The target was a putative enoyl-CoA hydratase 1 from Actinomycetes, possibly a single domain of the protein. Its site lay across strands and neighboring loops, where exposed arginines and a glutamate sat among hydrophobic side chains. Every structure and binding effect described here came from computation, and none was measured.

Target sequence: MSATGRRDGLPAVGSAVVFRKTVTEADVGLFAGITGDFAPQHTDEEYMQGRPQGRRMAHGTLVLALTSTAAARLCTEHDVTAVSYGYDRVRFIRPVFLGDTVRVEYTIASVDPERRQALAEMRATTRQGEELVLVGTHILYCYPDEDGA

Starting binder, an 82-residue minibinder: GTREEQRRRIEGVRTLQQAVDAAEDLAREFPDNYEQIISIFRSQQAQSTNPRAKTGFDSGAQIVEGIAERAAQGQDPFLRFN

This is the structural model for those sequences.
Amino acid sequence: MSATGRRDGLPAVGSAVVFRKTVTEADVGLFAGITGDFAPQHTDEEYMQGRPQGRRMAHGTLVLALTSTAAARLCTEHDVTAVSYGYDRVRFIRPVFLGDTVRVEYTIASVDPERRQALAEMRATTRQGEELVLVGTHILYCYPDEDGA
Amino acid sequence: GTREEQRRRIEGVRTLQQAVDAAEDLAREFPDNYEQIISIFRSQQAQSTNPRAKTGFDSGAQIVEGIAERAAQGQDPFLRFN
Repeated sequence: MSATGRRDGLPAVGSAVVFRKTVTEADVGLFAGITGDFAPQHTDEEYMQGRPQGRRMAHGTLVLALTSTAAARLCTEHDVTAVSYGYDRVRFIRPVFLGDTVRVEYTIASVDPERRQALAEMRATTRQGEELVLVGTHILYCYPDEDGA
Repeated sequence: GTREEQRRRIEGVRTLQQAVDAAEDLAREFPDNYEQIISIFRSQQAQSTNPRAKTGFDSGAQIVEGIAERAAQGQDPFLRFN
């Protein structure tokens, strides 16, 4: 048995991906259009000048959605076929402003072979790792390998 | 005292979820001690040789830092950003 390896469609504990993306006005506009969430916190710059944050913010759920890219990359890199089972204890710690670069760290923290689940710790930062903006747990259901041997 | 209780609860952190829980709980329980809580997280971060624990300690410190920043600006310390 591999001490650290992938096994029967389950990723190895400690497997990790880092994904970076600058959040643009186009991103926020498209996300608002897809979701219907045109709240002024995301869309009205003059409205935000009257608020403590001072600038338009990306949707918290847009930032969460960026973790899906990290999950997909991890699964592809490790030849894991999985679906998202759920998220636990997601927290939006600080705002993400238009123009910020979000760095997502996505790390497999534990695996349950009987339930076919992997728990990944999600951690997102801005300002080159200096500002924490999101934490949470992503739960993957991982299919067994076909023709398993 | 309170510093020793805070230290004991922080030094046991090993995972990101434990760090989040400790940071939020301690900040709610000790709203006059944000700087002390942050200092303990950073001390544990500096002393740890476990990379996962170091990330947890950093995350805990940053959560309390955000709480302290909002409190200093007269905002709700536990404000969430959707």

The binder met the site with its second helix (Leu16 to Glu24), its fourth helix (Arg52 to Arg70) and its C-terminal loop. Each step altered the working design, meaning the best one so far, and was compared with it.

Step 1 was Q17A, in the second helix, where the binder's Gln17 had hydrogen-bonded to the target's Arg89 and Thr137 and leaned on Arg89. Predicted affinity rose, and this became the working design. Ala17 only grazed Arg89, but the binder's Asp21 now lay against that arginine, and Val20 and Glu24 against Arg91. Val20 left the target's Val135, and Ile63 left its Leu132. The smaller side chain probably let the helix settle closer to the arginines.

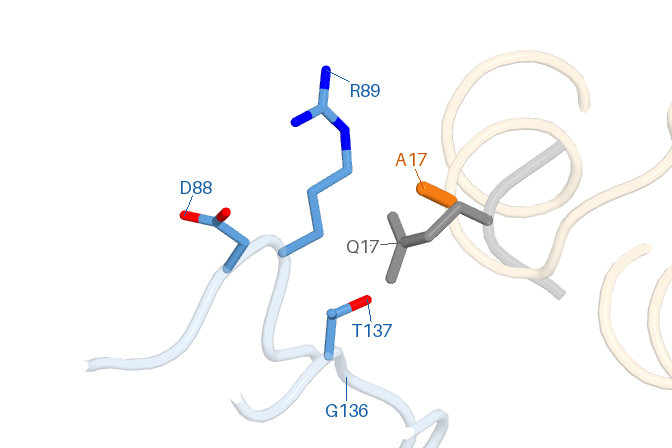
Q17A beside the target's Arg89 and Thr137, with the old side chain gray, the new one orange and target residues blue. Dashes in these pictures mark polar contacts in a single prediction; the discussion ignores those that don't recur across predictions.

Step 2, F81Y, changed the C-terminal loop, where Phe81 had rested on the target's Met57, Phe92, Ile93, Arg94 and Pro95. The substitution was predicted to be neutral and was not kept. Tyr81 covered much the same patch, reached Gln53 and formed a backbone-to-backbone hydrogen bond with Phe92. Either ring seemed to serve about equally here.

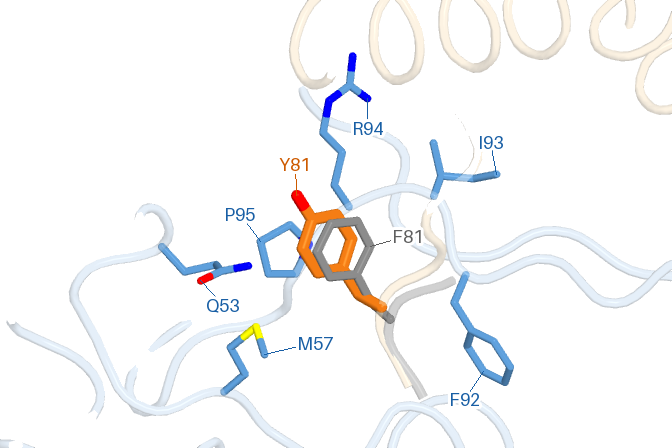
F81Y with the target's Gln53, Met57 and Phe92 to Pro95.

Step 3 tried I63Y in the fourth helix, where Ile63 had sat against the target's Ile93. This was computed to be unfavorable. Tyr63 touched both Ile93 and Arg91, but the binder's Glu24 stopped packing against Arg91 and its Gln62 lost a hydrogen bond to Arg94. Despite gains elsewhere, the large ring may have disturbed these neighbors.

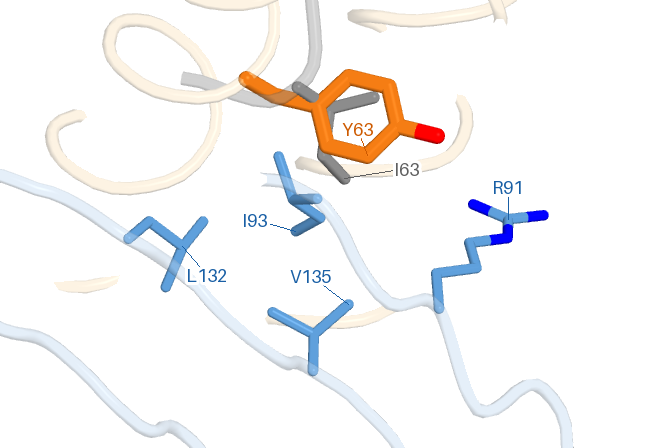
I63Y near the target's Arg91, Ile93 and Leu132.

Step 4, I63V, shortened the same isoleucine that had met the target's Ile93. Predicted affinity fell. Val63 still reached Ile93, but the binder's Glu65 lost its salt bridge to Arg94, and Asp21 traded packing on Arg89 for a salt bridge to Arg91. With larger and smaller replacements both faring worse, isoleucine appeared well sized for this spot.

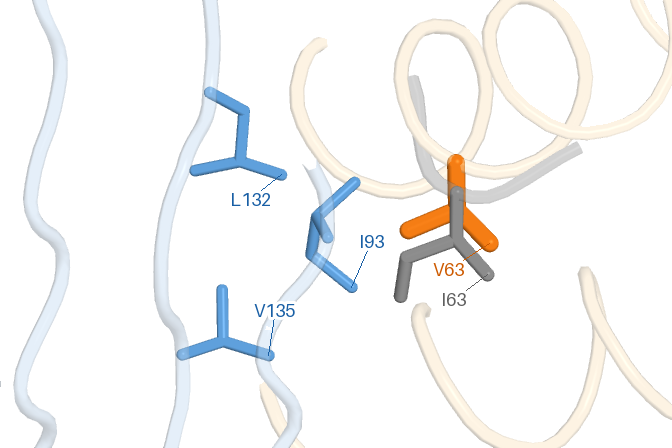
I63V near the target's Ile93, Leu132 and Val135.

Step 5 combined L16F+E24D in the second helix. Leu16 had lain against the target's Glu121 and Val135, with a backbone hydrogen bond to Glu121, while Glu24 had both packed and formed a salt bridge with Arg91. The pair was predicted to be harmful. Phe16 kept the packing without the hydrogen bond, and the shorter Asp24 kept only the salt bridge. Either loss could have mattered.

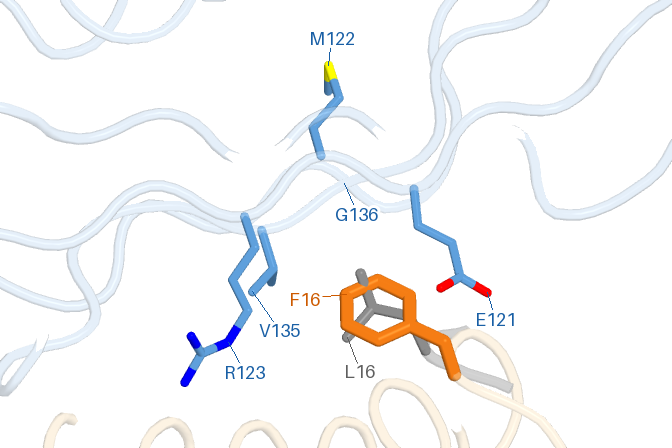
L16F with the target's Glu121, Arg123 and Val135.

Step 6 was R80V, at a binder loop residue that had hardly met the target's Phe92. It was predicted to be harmless, and the working design stayed as it was. Val80 lay against Phe92, and the backbone of the binder's Asn82 hydrogen-bonded to His42. These additions were apparently too peripheral to matter.

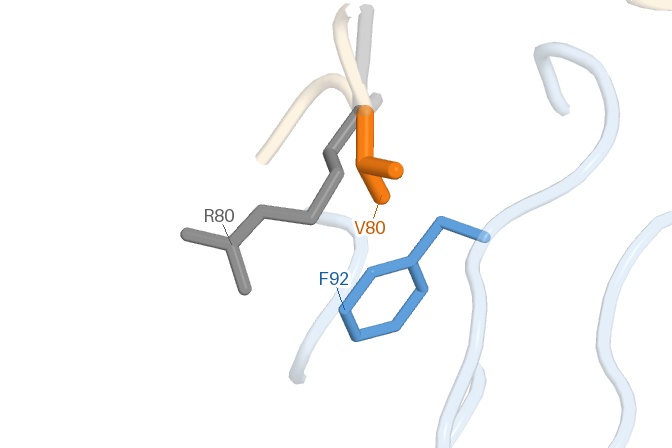
R80V beside the target's Phe92.

Step 7, L16Y, replaced the leucine that had contacted the target's Glu121 and Val135. Predicted affinity held steady, so Leu16 remained. Tyr16 preserved the backbone hydrogen bond and spread onto Met122 and Arg123. There seemed to be room for a ring, but no net reward for the extra surface.

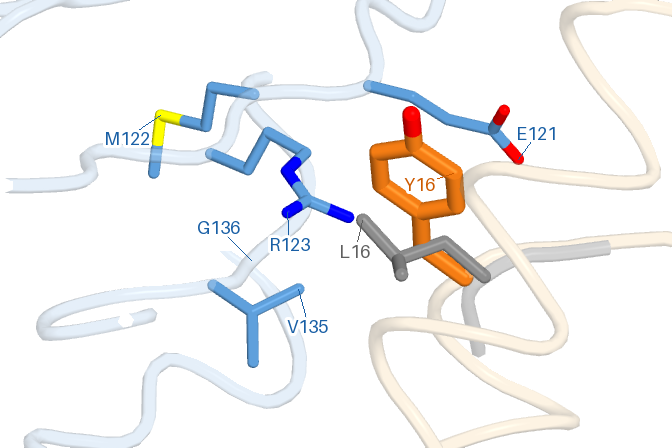
L16Y with the target's Glu121, Met122, Arg123 and Val135.

Step 8 made L16F alone, again at the leucine beside the target's Glu121 and Val135. The result was expected to be a weaker binder. Phe16 added packing on Gly136 but lacked the hydrogen bond to Glu121. The binder's Arg52 lost its salt bridge to Glu121, and Val20 and Asp21 slipped off Arg91 and Arg89. Since tyrosine had been tolerated, size alone was an unlikely cause, and its hydroxyl may better suit these charged surroundings.

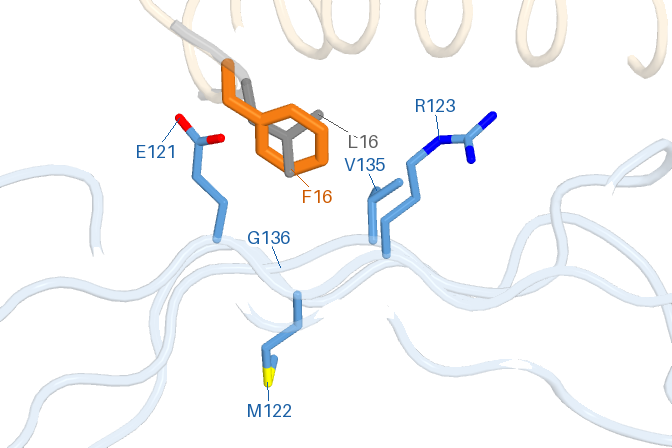
L16F with the target's Glu121, Val135 and Gly136.

Step 9 was R52H, in the fourth helix. Arg52 had touched the target's Ala109 and formed a salt bridge with Glu121. The substitution was predicted to be neutral and was set aside. His52 lay against Glu121 and hydrogen-bonded to it, suggesting that a full positive charge was unnecessary.

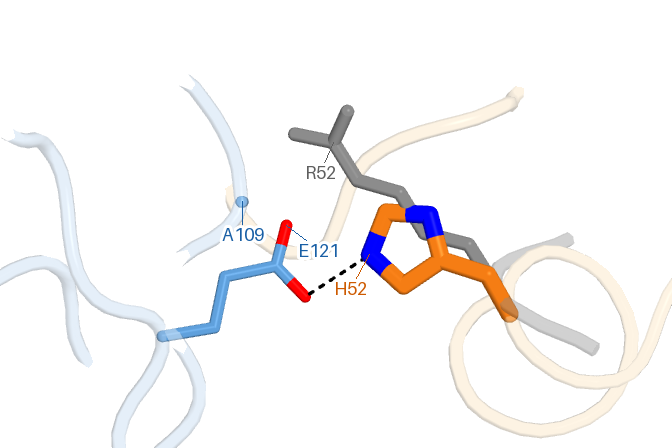
R52H near the target's Ala109 and Glu121.

Step 10, F81N, put a small polar residue in place of the ring that had covered the target's Met57 and Phe92 to Pro95. It was predicted to be beneficial and entered the working design. Asn81 made no persistent contact with the target, so the contacts did not explain the gain.

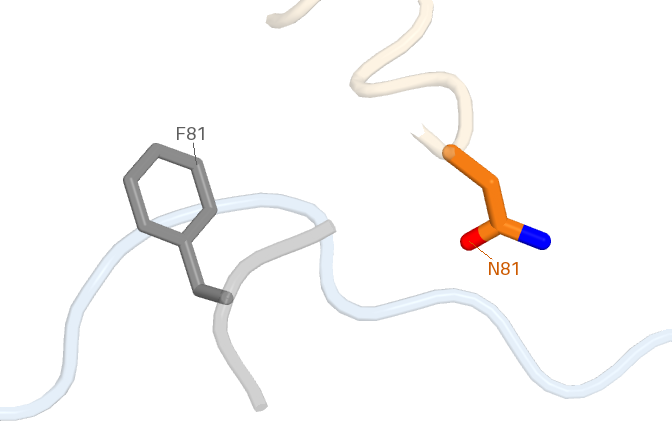
F81N, with the old binder laid onto the new pose and no target residue close enough to draw.

Step 11 tried R80Q, with Arg80 now lacking any stable target contact. Predicted affinity was essentially unchanged, and the substitution was not adopted. Gln80 packed against the target's Phe92 and hydrogen-bonded to its backbone. One such attachment may have been too little to secure the loop.

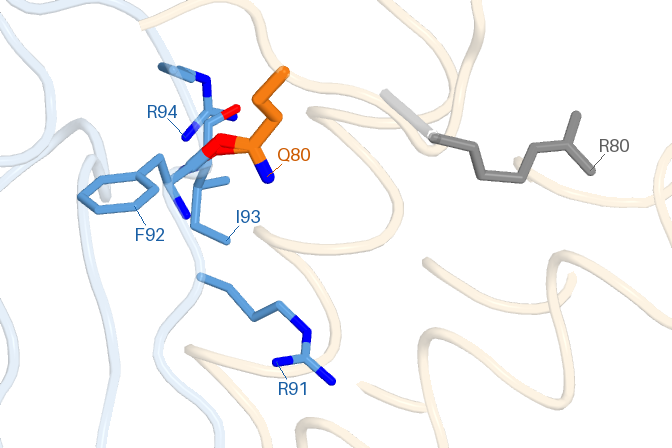
R80Q near the target's Arg91 to Arg94, with the old binder laid onto the new pose.

Step 12 combined R80Q+N81Y, at loop residues that had both lacked lasting contact with the target. The pair was computed to be favorable and was carried forward. Gln80 lay against Arg91 and Phe92 and hydrogen-bonded to the Phe92 backbone. Tyr81 covered Gln53, Met57 and Phe92 to Pro95, adding its own backbone bond to Phe92. R80Q alone had been neutral, as had tyrosine in place of Phe81 beside Arg80, so the two probably anchored the loop together, although N81Y was not tested alone.

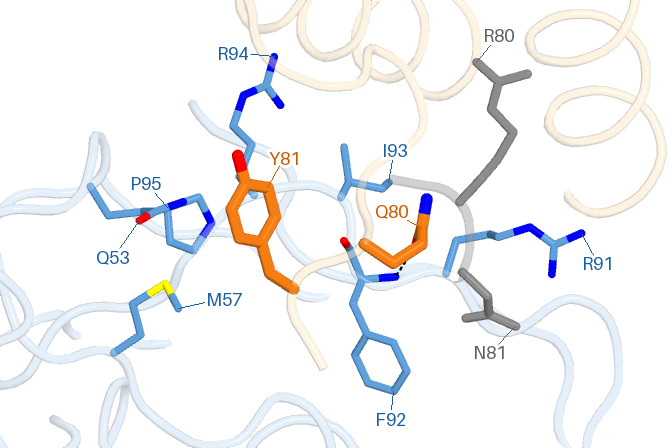
R80Q+N81Y with the target's Gln53, Met57 and Arg91 to Pro95, the old binder laid onto the new pose.

Step 13 was T15N, just before the second helix, where Thr15 had only brushed the target's Glu121. It was predicted to be deleterious. Asn15 was equally remote, and the binder's Val20 regained Val135, so the contacts offered no explanation. Threonine may have capped the start of the helix better.

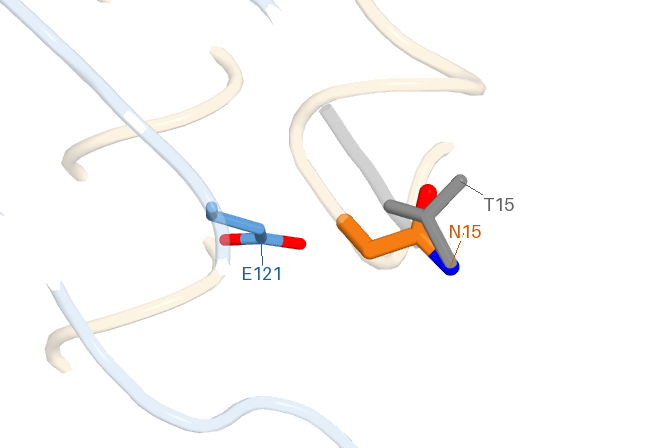
T15N near the target's Glu121.

Step 14 applied L16F to the current working design, in which Leu16 still packed against the target's Glu121 and Val135 and bonded to Glu121 through its backbone. Predicted affinity fell. Phe16 retained all of this and reached Arg123, while the binder's Asn82 gained a backbone bond to Gly60. A lost hydrogen bond therefore could not be the general explanation for phenylalanine's poor showing.

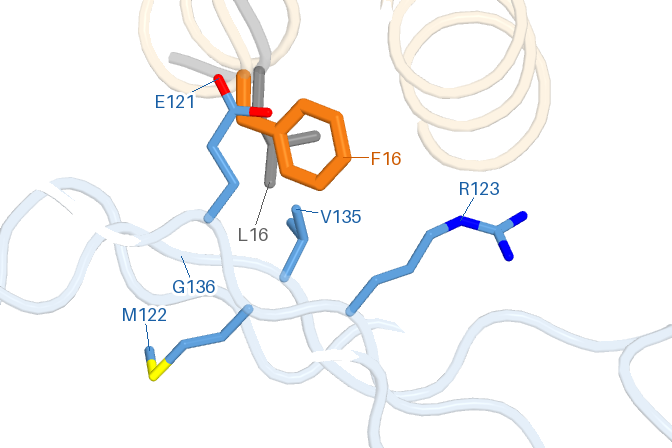
L16F with the target's Glu121, Arg123 and Val135.

Step 15, R52I, replaced the arginine that had packed against the target's Ala109 and Glu121 and paired with the latter's charge. This was predicted to be harmless, though it was not retained. Ile52 touched only Ala109. As with histidine, the salt bridge looked dispensable, perhaps because exposed charge pairs gain little over contact with water.

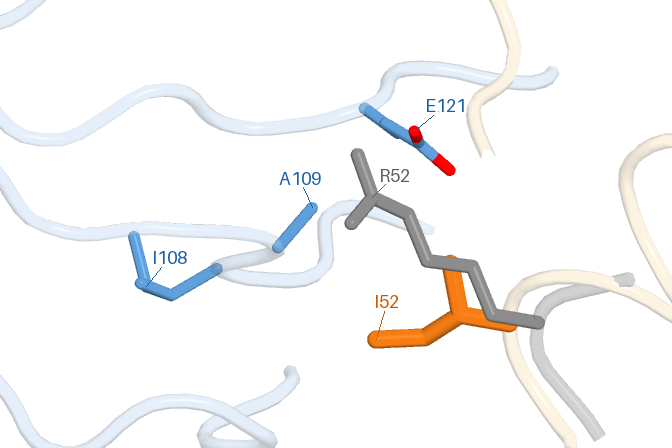
R52I near the target's Ile108, Ala109 and Glu121.

Step 16 was Q80I. Gln80 had lain against the target's Arg91 and Phe92 and hydrogen-bonded to the Phe92 backbone. The variant was expected to be a weaker binder. Ile80 kept only the packing on Phe92, and the binder's Tyr81 also lost its backbone bond there. Valine had been tolerated in place of a loosely placed arginine, but isoleucine displaced an amide that probably helped hold the loop.

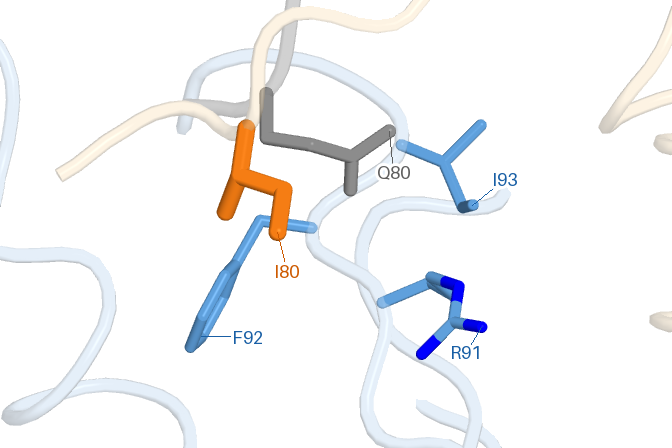
Q80I with the target's Arg91, Phe92 and Ile93.

Step 17 joined R52Q+Q80M. Arg52 had contacted the target's Ala109 and Glu121, and Gln80 its Arg91 and Phe92. Together they were computed to be unfavorable. Gln52 hydrogen-bonded to Glu121, whereas Met80 scarcely reached Phe92. Earlier steps made the loss of Gln80 the likelier cause, but neither substitution was isolated.

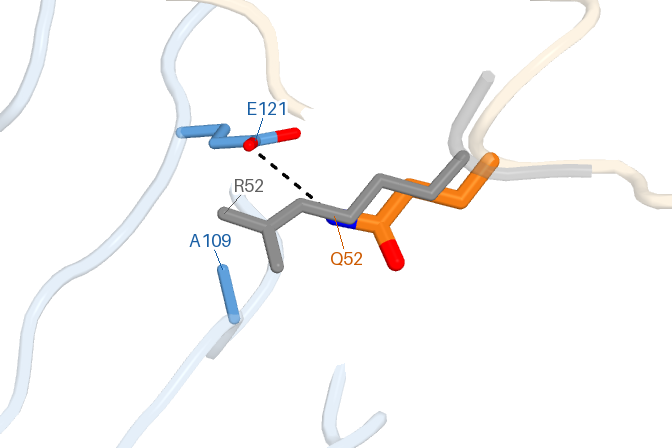
R52Q near the target's Ala109 and Glu121.

Step 18 was V20P, within the second helix, where Val20 had rested on the target's Arg91. Predicted affinity fell sharply. Pro20 still touched Arg91, and nearby binder residues even gained contacts, including a salt bridge from Asp21 to Arg91. Proline cannot donate a helical backbone hydrogen bond, so the damage probably lay in the helix itself.

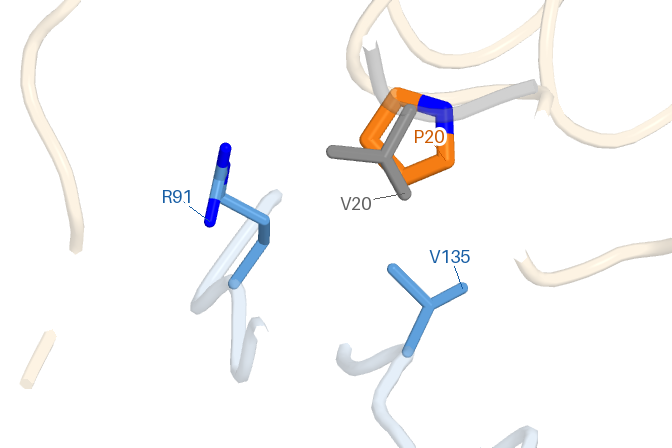
V20P near the target's Arg91 and Val135.

The best design overall was that of step 12, which differed from the start by Q17A+R80Q+F81Y. It was expected to be a far stronger binder than the starting design, and its interface was modelled with confidence.

Final sequence: GTREEQRRRIEGVRTLAQAVDAAEDLAREFPDNYEQIISIFRSQQAQSTNPRAKTGFDSGAQIVEGIAERAAQGQDPFLQYN

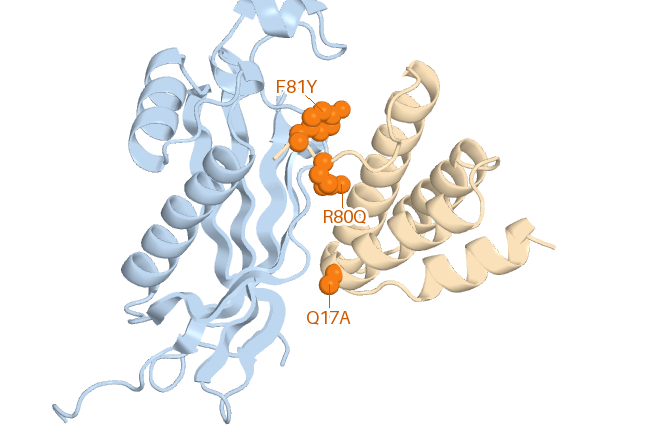
The whole final complex, with the target pale blue, the binder pale orange and side chains that differ from the start as orange spheres.

The predictions favored a binder that engaged the target's Arg91 to Pro95 loop, with a glutamine at binder position 80 hydrogen-bonding to the Phe92 backbone and a tyrosine at 81 lying across the adjacent patch. They also favored a small residue at 17, isoleucine at 63 against Ile93, and leucine or tyrosine at 16 by Glu121 and Val135. In the best model, acidic side chains met the target's arginines: Asp21 with Arg89, Glu24 with Arg91, Asp58 with Arg123, and Glu65 and Glu69 with Arg94. Most of these pairings were not probed by substitution. Binder position 52 tolerated arginine, histidine or isoleucine. The predictions disfavored phenylalanine at 16, asparagine at 15, tyrosine or valine at 63, trading Gln80 for a hydrophobic residue and, most strongly, proline at 20.